The target was the co-chaperone protein HscB homolog from a Saprospiraceae bacterium.

Target sequence: MNYFELFEIPVSFELDTVELKRKYYVLSKTFHPDRFTLKSETEQLLALNQSTEINKAYRTLKERQSRIRYILELKGVIFVEGQEKVPQDFLMEMMEINESLMELKLDPEPSSIRRIEKQIEEIETSLGKEISAVMELIDLDNPDESKLELVKIYYLKTKYLQRLRENLFN

Starting binder sequence: SGEEREKRRLAAQLMEVLRARIDIGERLGYNPKELAKARKHLDMATAAAEKGTISVKDLEFVLEVLAMKLDDIEAEGRAKAQ

Predicted complex (target, then binder):
């Protein structure tokens, strides 16, 4: 049973997070460990495992990045630790931002923080618009492998930008 | 800490490697404008490391970016030599 099935919602890159939260609360209350204190040890362990799974599923699906990665894995896309890299042409496009962030680290100038943050945000928005069209074309019941690969690349690019944003503020 | 001290030692070694790469690129005539910028930034990183005004984490990031810039400069230079 996958996380979408657990919440009785269709597999989708876009979802109604308000409705997901409502379903999460209903399931959390139903399988709360406190409702099983008078049951057998086996039943208490099953309830604990179910409550843990519900929490994990909610945390995974509520955040856009983790939801996308989960869908890709569910559809057979493989992520190899330490070998997943953004395309070289994207790294070249990011070189101006990387250089600006390096200069900020070498010679701090507070006005540059907002400028660099805005640059990162604009790229995140542009990538999101681009991939949204691809995501609308994917039939997740019979997904085109090449389109899933485009979504994987998008995911890796957004993780890269998140790392840059973290470096900006740390 | 011992871990931070080890990381700073490795960073110092990397700075010397990057400086050698810049020297070689200059002798080979690779993109002189970008090599001059890379040297300026490496000099700033060296000074900040010696003064203790840069964290280990930020120093590692700066050196990573410099290495990526040199990778690009060198690839461009090799392609033009063909």
């Amino acid at each position: 049973m996958n996380y979408f099935e657990l919440f009785e919602i269709p597999v989708s890159f876009e979802l109604d997070t308000v409705e997901l939260k409502r379903k999460y609360y209903v399931l959390s209350k139903t399988f709360h460990p406190d409702r099983f204190t008078l049951k057998s040890e086996t039943e208490q362990l099953l309830a604990l495992n179910q409550s843990t799974e519900i929490n994990k599923a909610y945390r995974t699906l509520k955040e856009r990045q983790s939801r996308i990665r989960y869908i890709l894995e569910l559809k057979g896309v493989i992520f190899v630790e330490g070998q997943e890299k953004v395309p070289q042409d994207f790294l070249m496009e990011m070189m101006e931002i990387n250089e600006s962030l390096m200069e900020l680290k070498l010679d701090p100038e507070p006005s540059s923080i907002r400028r660099i943050e805005k640059q990162i945000e604009e790229i995140e928005t542009s990538l999101g618009k681009e991939i949204s069209a691809v995501m609308e074309l994917i039939d997740l019941d019979n997904p085109d492998e090449s389109k899933l690969e485009l979504v994987k690349i998008y995911y890796l690019k957004t993780k890269y930008l998140q790392r840059l944003r973290e470096n900006l503020f740390n | 800490s011992g871990e931070e001290r080890e990381k700073r030692r490795l960073a110092a070694q990397l700075m010397e490697v990057l400086r050698a790469r810049i020297d070689i690129g200059e002798r080979l005539g690779y993109n002189p404008k970008e090599l001059a910028k890379a040297r300026k930034h490496l000099d700033m990183a060296t000074a900040a490391a010696e003064k203790g005004t840069i964290s280990v984490k930020d120093l590692e990031f700066v050196l990573e970016v410099l290495a990526m810039k040199l990778d690009d400069i060198e690839a461009e230079g090799r392609a033009k030599a063909q």

None of these binders was made or tested, so every structure and binding effect here is a prediction.

## Design 1

We begin with V62M/E64D, both in the binder's third helix. V62 sat against the target's M102 and L106, while E64 had no lasting contact.

The result was a large predicted loss, with no reliable bound arrangement. Perhaps methionine was too long for the space valine filled, though the shorter acid at 64 could have contributed.

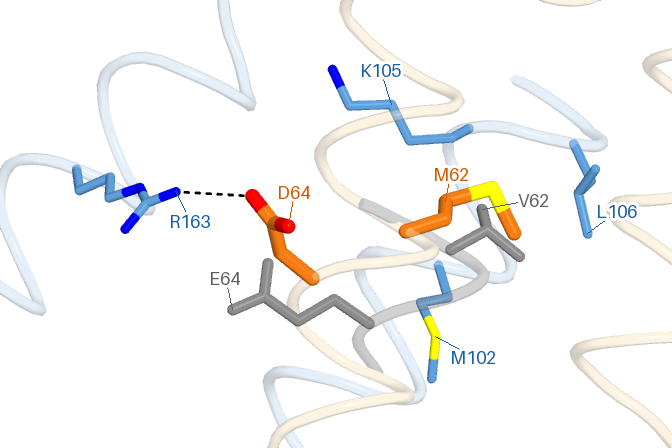
The V62M/E64D swaps near target M102, K105, L106 and R163, with old side chains gray, new ones orange and target residues blue. Only one of the repeated predictions is pictured each time, with dashes for its possible hydrogen bonds; the text follows the consensus of the predictions, so the two can differ.

## Design 2

Next came A45L/V62W. A45, in the binder's second helix, only grazed target L106, and V62 lay against M102 and L106.

This design was predicted to bind far more weakly than its parent, the starting binder, and its placement was uncertain. Both swaps added bulk beside L106, so crowding is plausible. Two larger residues had now fared badly at 62, although neither was tried alone.

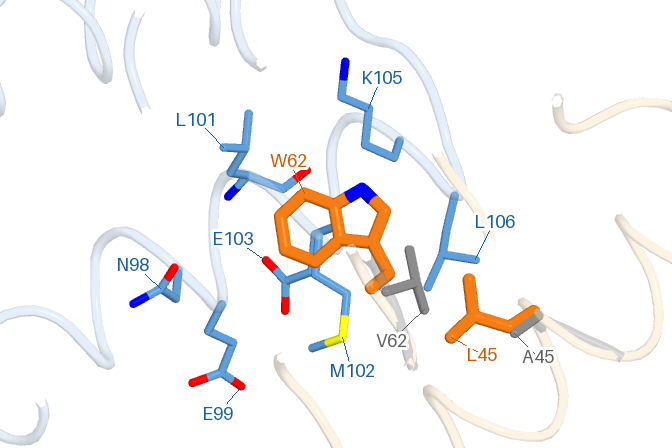
A45L/V62W laid onto the parent's pose, near target M102, K105 and L106.

## Design 3

A45R/I54T changed two light contacts. The binder's A45 brushed target L106, and I54, in the loop before the third helix, brushed K105 and L106.

Predicted binding fell sharply, leaving no trustworthy model of the complex. Arginine may have been too large at 45, as leucine may have been, or threonine too polar beside the target's leucine.

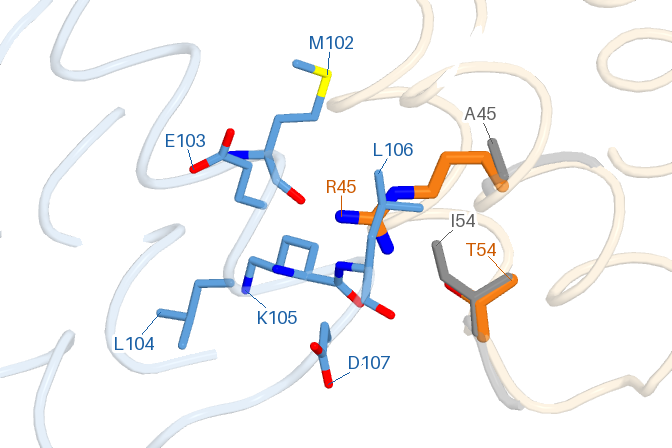
A45R/I54T laid onto the parent's pose, near target K105, L106 and D107.

## Design 4

Now consider K40Y/K51R, in the binder's second helix. Neither lysine made a steady contact with the target.

Here there was a predicted gain, and this design became the parent. Neither new side chain held on to the target either, so the contacts don't explain the improvement.

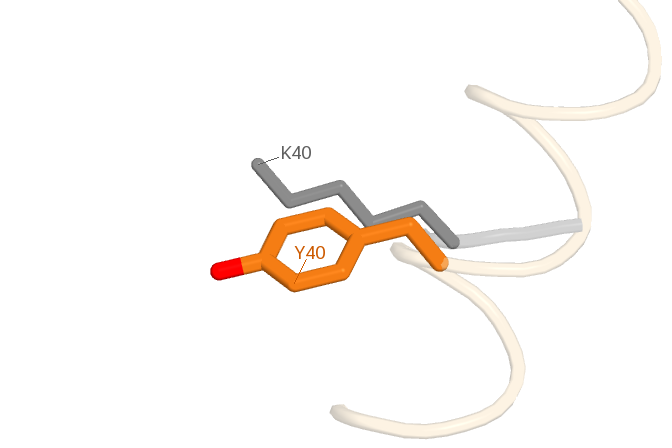
The binder's K40Y swap, with no target residue close enough to be drawn.

## Design 5

F61W/L66T returned to the binder's third helix. F61 rested on target L101, M102 and N167, and L66 on M102.

The pair brought a large predicted loss, and the binder had no convincing position on the target. Tryptophan may have overfilled its site, while threonine, small, polar and less suited to helices, may have covered M102 poorly.

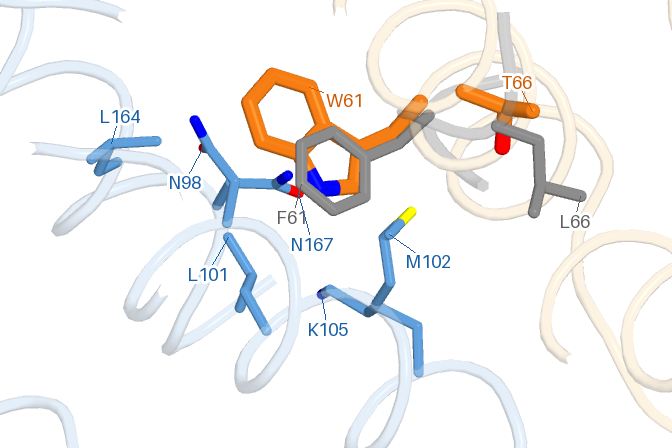
F61W/L66T with target L101, M102, L164 and N167.

## Design 6

In H41N/I54F, the second-helix histidine had touched target M102, E103 and L106 and hydrogen-bonded to E103. Binder I54 had lightly met K105 and L106.

The design was predicted to bind more weakly. F54 settled more fully against K105 and L106, and N41 kept M102 and L106, but the contact and hydrogen bond with E103 disappeared. Asparagine's shorter reach probably mattered, though the swaps weren't separated.

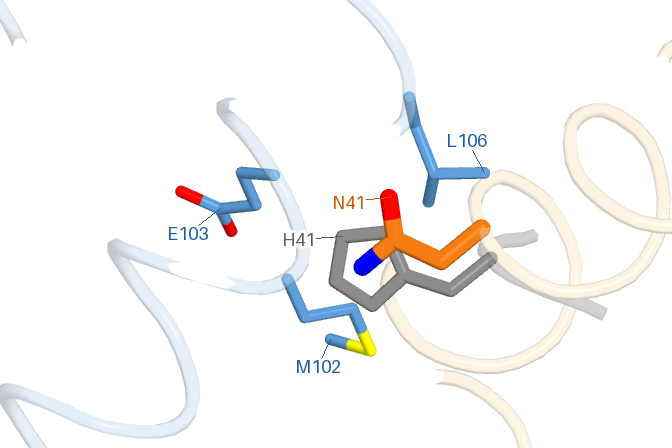
H41N with target M102, E103 and L106.

## Design 7

I54D/L66M replaced the binder's loop isoleucine, at the edge of target K105 and L106, and the leucine resting on M102.

A steep predicted loss followed, with no dependable bound structure. Aspartate might have paired with K105, but it also brought a charge toward hydrophobic L106. Flexible methionine may also have fitted M102 less well than leucine did.

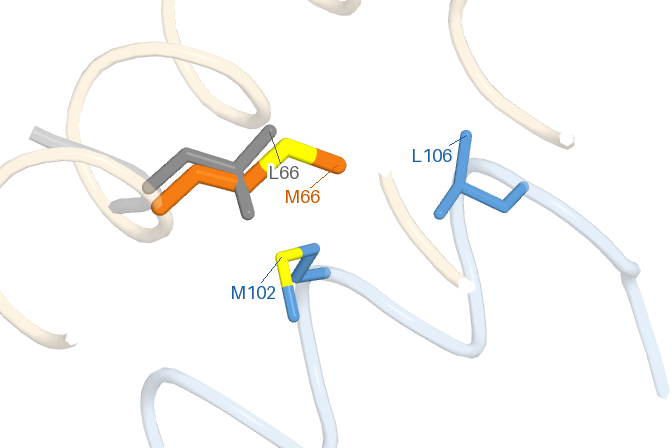
L66M with target M102 and L106.

## Design 8

Then came I54P/D72S. Binder I54 skimmed target K105 and L106, while D72, farther along the third helix, had no regular partner.

Predicted binding was essentially unchanged, so the parent stayed. P54 lay against L106, and S72 just reached M92. The binder's A45 also settled onto L106 as H41 left it. The loop apparently tolerated another nonpolar residue, and serine seemed to offer little.

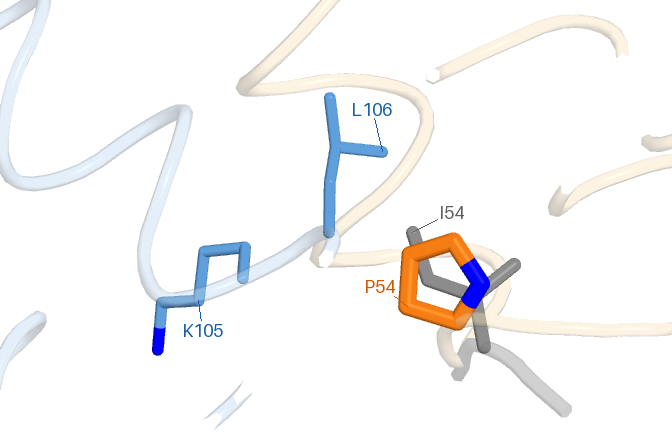
I54P with target K105 and L106.

## Design 9

R21Q/D72F altered the binder's first and third helices. Neither original residue engaged the target consistently.

This design was predicted to bind more tightly and took over as parent. Q21 made no steady contact, but F72 lay across target L91, M92 and M95, and binder M68 also picked up L91. The ring probably covered a hydrophobic patch that aspartate had left unused, although a contribution from R21Q can't be excluded.

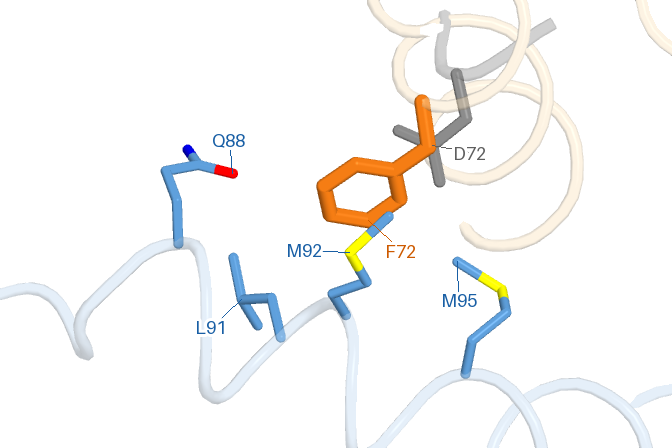
D72F with target Q88, L91, M92 and M95.

## Design 10

V65I/K69V changed neighbouring turns of the binder's third helix. V65 touched target N98 and M102, while K69 lay along M95 and formed a salt bridge with E99.

The predicted loss was large, and the binding arrangement could not be pinned down. Valine at 69 could not supply that salt bridge, which is one likely reason. Isoleucine's extra carbon may also have crowded position 65.

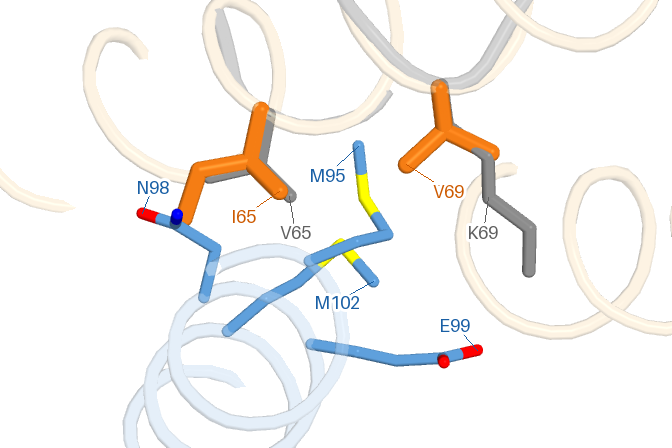
V65I/K69V laid onto the parent's pose, near target M95, N98, E99 and M102.

## Design 11

With I54L/K69R, we again had the binder's loop residue grazing target K105 and L106, and the lysine that touched M95 and paired with E99.

There was no appreciable predicted change, and the parent was kept. R69 preserved both interactions, and L54 rested on K105. Binder V65 gained E99, while M68 lost L91 and F72 lost L91 and M95. Either long, positive side chain seemed to serve at 69.

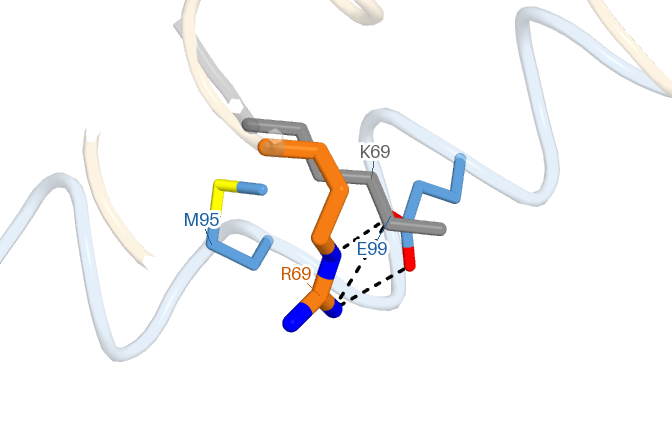
K69R with target M95 and E99.

## Design 12

D58E/K69L involved two salt bridges from the binder's third helix. D58 lay against and paired with target K105, and K69 paired with E99 while touching M95.

Binding was predicted to be much weaker. E58 still touched K105 and L69 still touched M95, but both bridges were gone. Binder V62 gained K105, and M68 lost M95. The missing charge pairs probably drove the loss. Notice that glutamate kept the charge at 58 without keeping the bridge, suggesting that length mattered too.

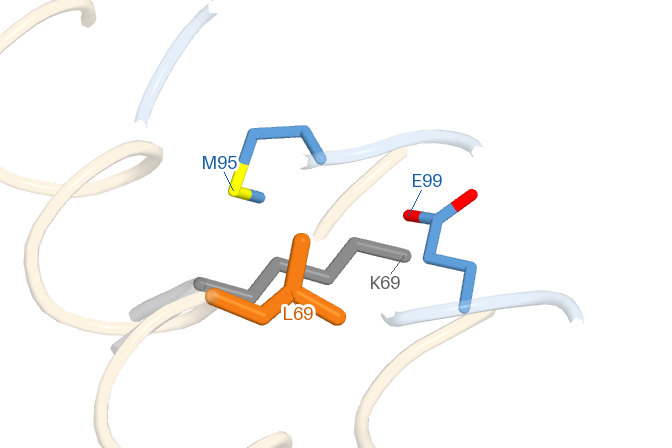
K69L with target M95 and E99.

## Design 13

Next was E34K/L66W. The binder's E34, in its second helix, sat near the like charge of target E99, and L66 touched M102.

Together they gave a large predicted loss. K34 removed the clash of charges but found no steady partner, and W66 still touched M102, so the contacts alone don't account for it. Still, threonine, methionine and tryptophan at 66 had all accompanied large predicted losses, hinting that leucine's shape mattered.

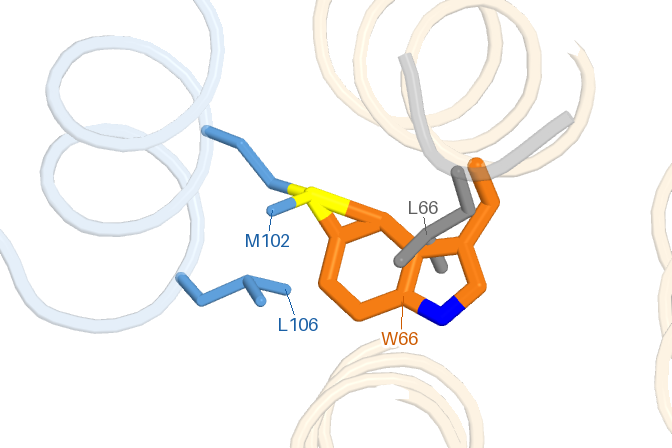
L66W with target M102 and L106.

## Design 14

E34M/F72Y replaced that same binder glutamate near target E99, along with the phenylalanine spanning L91, M92 and M95.

This combination was predicted to bind more weakly. M34 had no lasting contact, and Y72 retained only M92. Binder H41 also lost L106, and M68 lost M95. Tyrosine's hydroxyl may have suited the hydrophobic patch poorly, though E34M could share the blame.

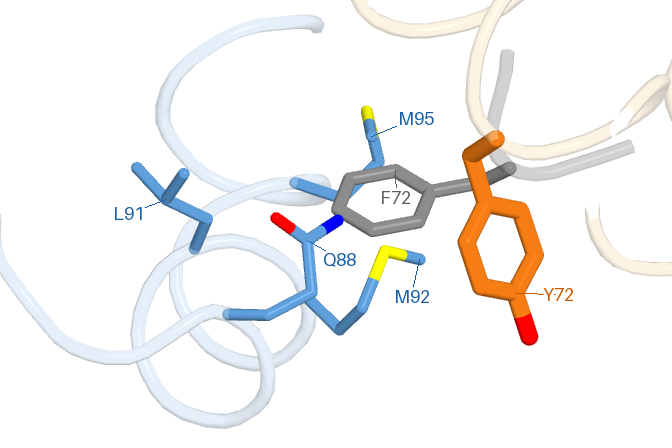
F72Y with target Q88, L91, M92 and M95.

## Design 15

In L14I/F61V, the binder's L14 lay in the first helix with no steady target contact, while F61 rested on target L101 and N167.

The outcome was a predicted gain, and both swaps were kept. I14 remained without a partner, and V61 held both contacts. Elsewhere, binder M44 reached E103, A48 met L106, and R51 hydrogen-bonded to L106's backbone, although H41 lost L106. A smaller residue at 61 may have let the second helix settle differently, which would fit tryptophan's poor showing, but L14I's share is unknown.

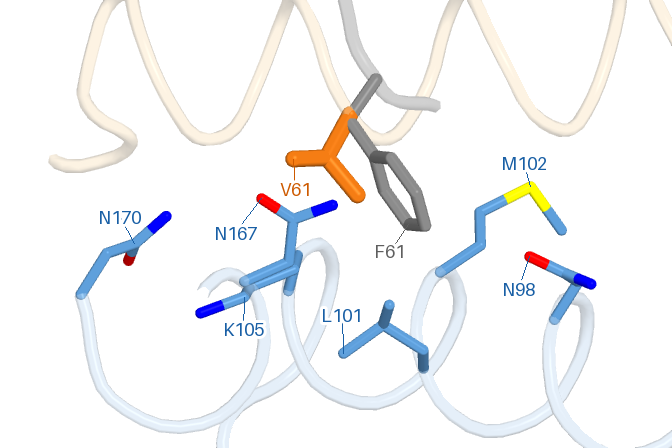
F61V with target L101, M102 and N167.

## What the target wants

That last design was the best overall. It carried L14I/R21Q/K40Y/K51R/F61V/D72F and was predicted to bind far more tightly than the starting binder, with a confidently modelled interface.

Final binder sequence: SGEEREKRRLAAQIMEVLRAQIDIGERLGYNPKELAKARYHLDMATAAAERGTISVKDLEVVLEVLAMKLDFIEAEGRAKAQ

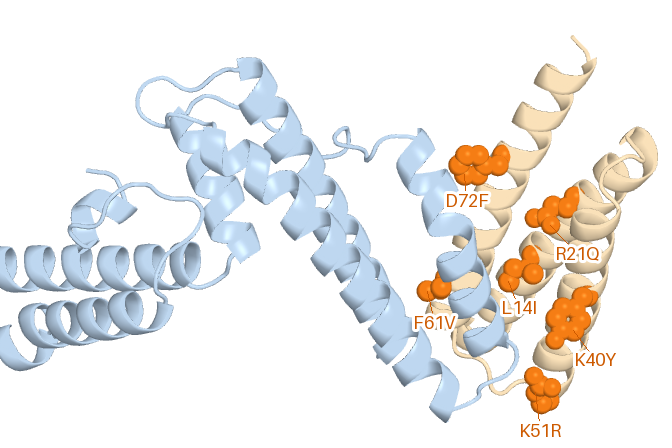
The final complex, with the target pale blue, the binder pale orange and side chains that differ from the start as orange spheres.

Because the swaps came in pairs, these lessons are inferences. The predictions favor a close hydrophobic fit around the target's M102 and L106, supplied by binder V62, V65 and L66, with M44 and A48 alongside. They favor keeping 45 and 62 small, leucine at 66, and a nonpolar residue in the loop at 54. Against target L101 and N167, valine was enough at binder position 61. The target's L91, M92 and M95 offered room for more, best used by binder F72 together with M68.

Around that core, the predictions favor well-placed polar partners: binder K37 and lysine or arginine at 69 for target E99, D58 for K105, H41 for E103, and R51 for the backbone of L106. They argue against adding bulk at binder positions 45, 61, 62 and 66, putting a polar side chain at 54 or a hydroxyl on the ring at 72, and giving up the salt bridges at 58 and 69.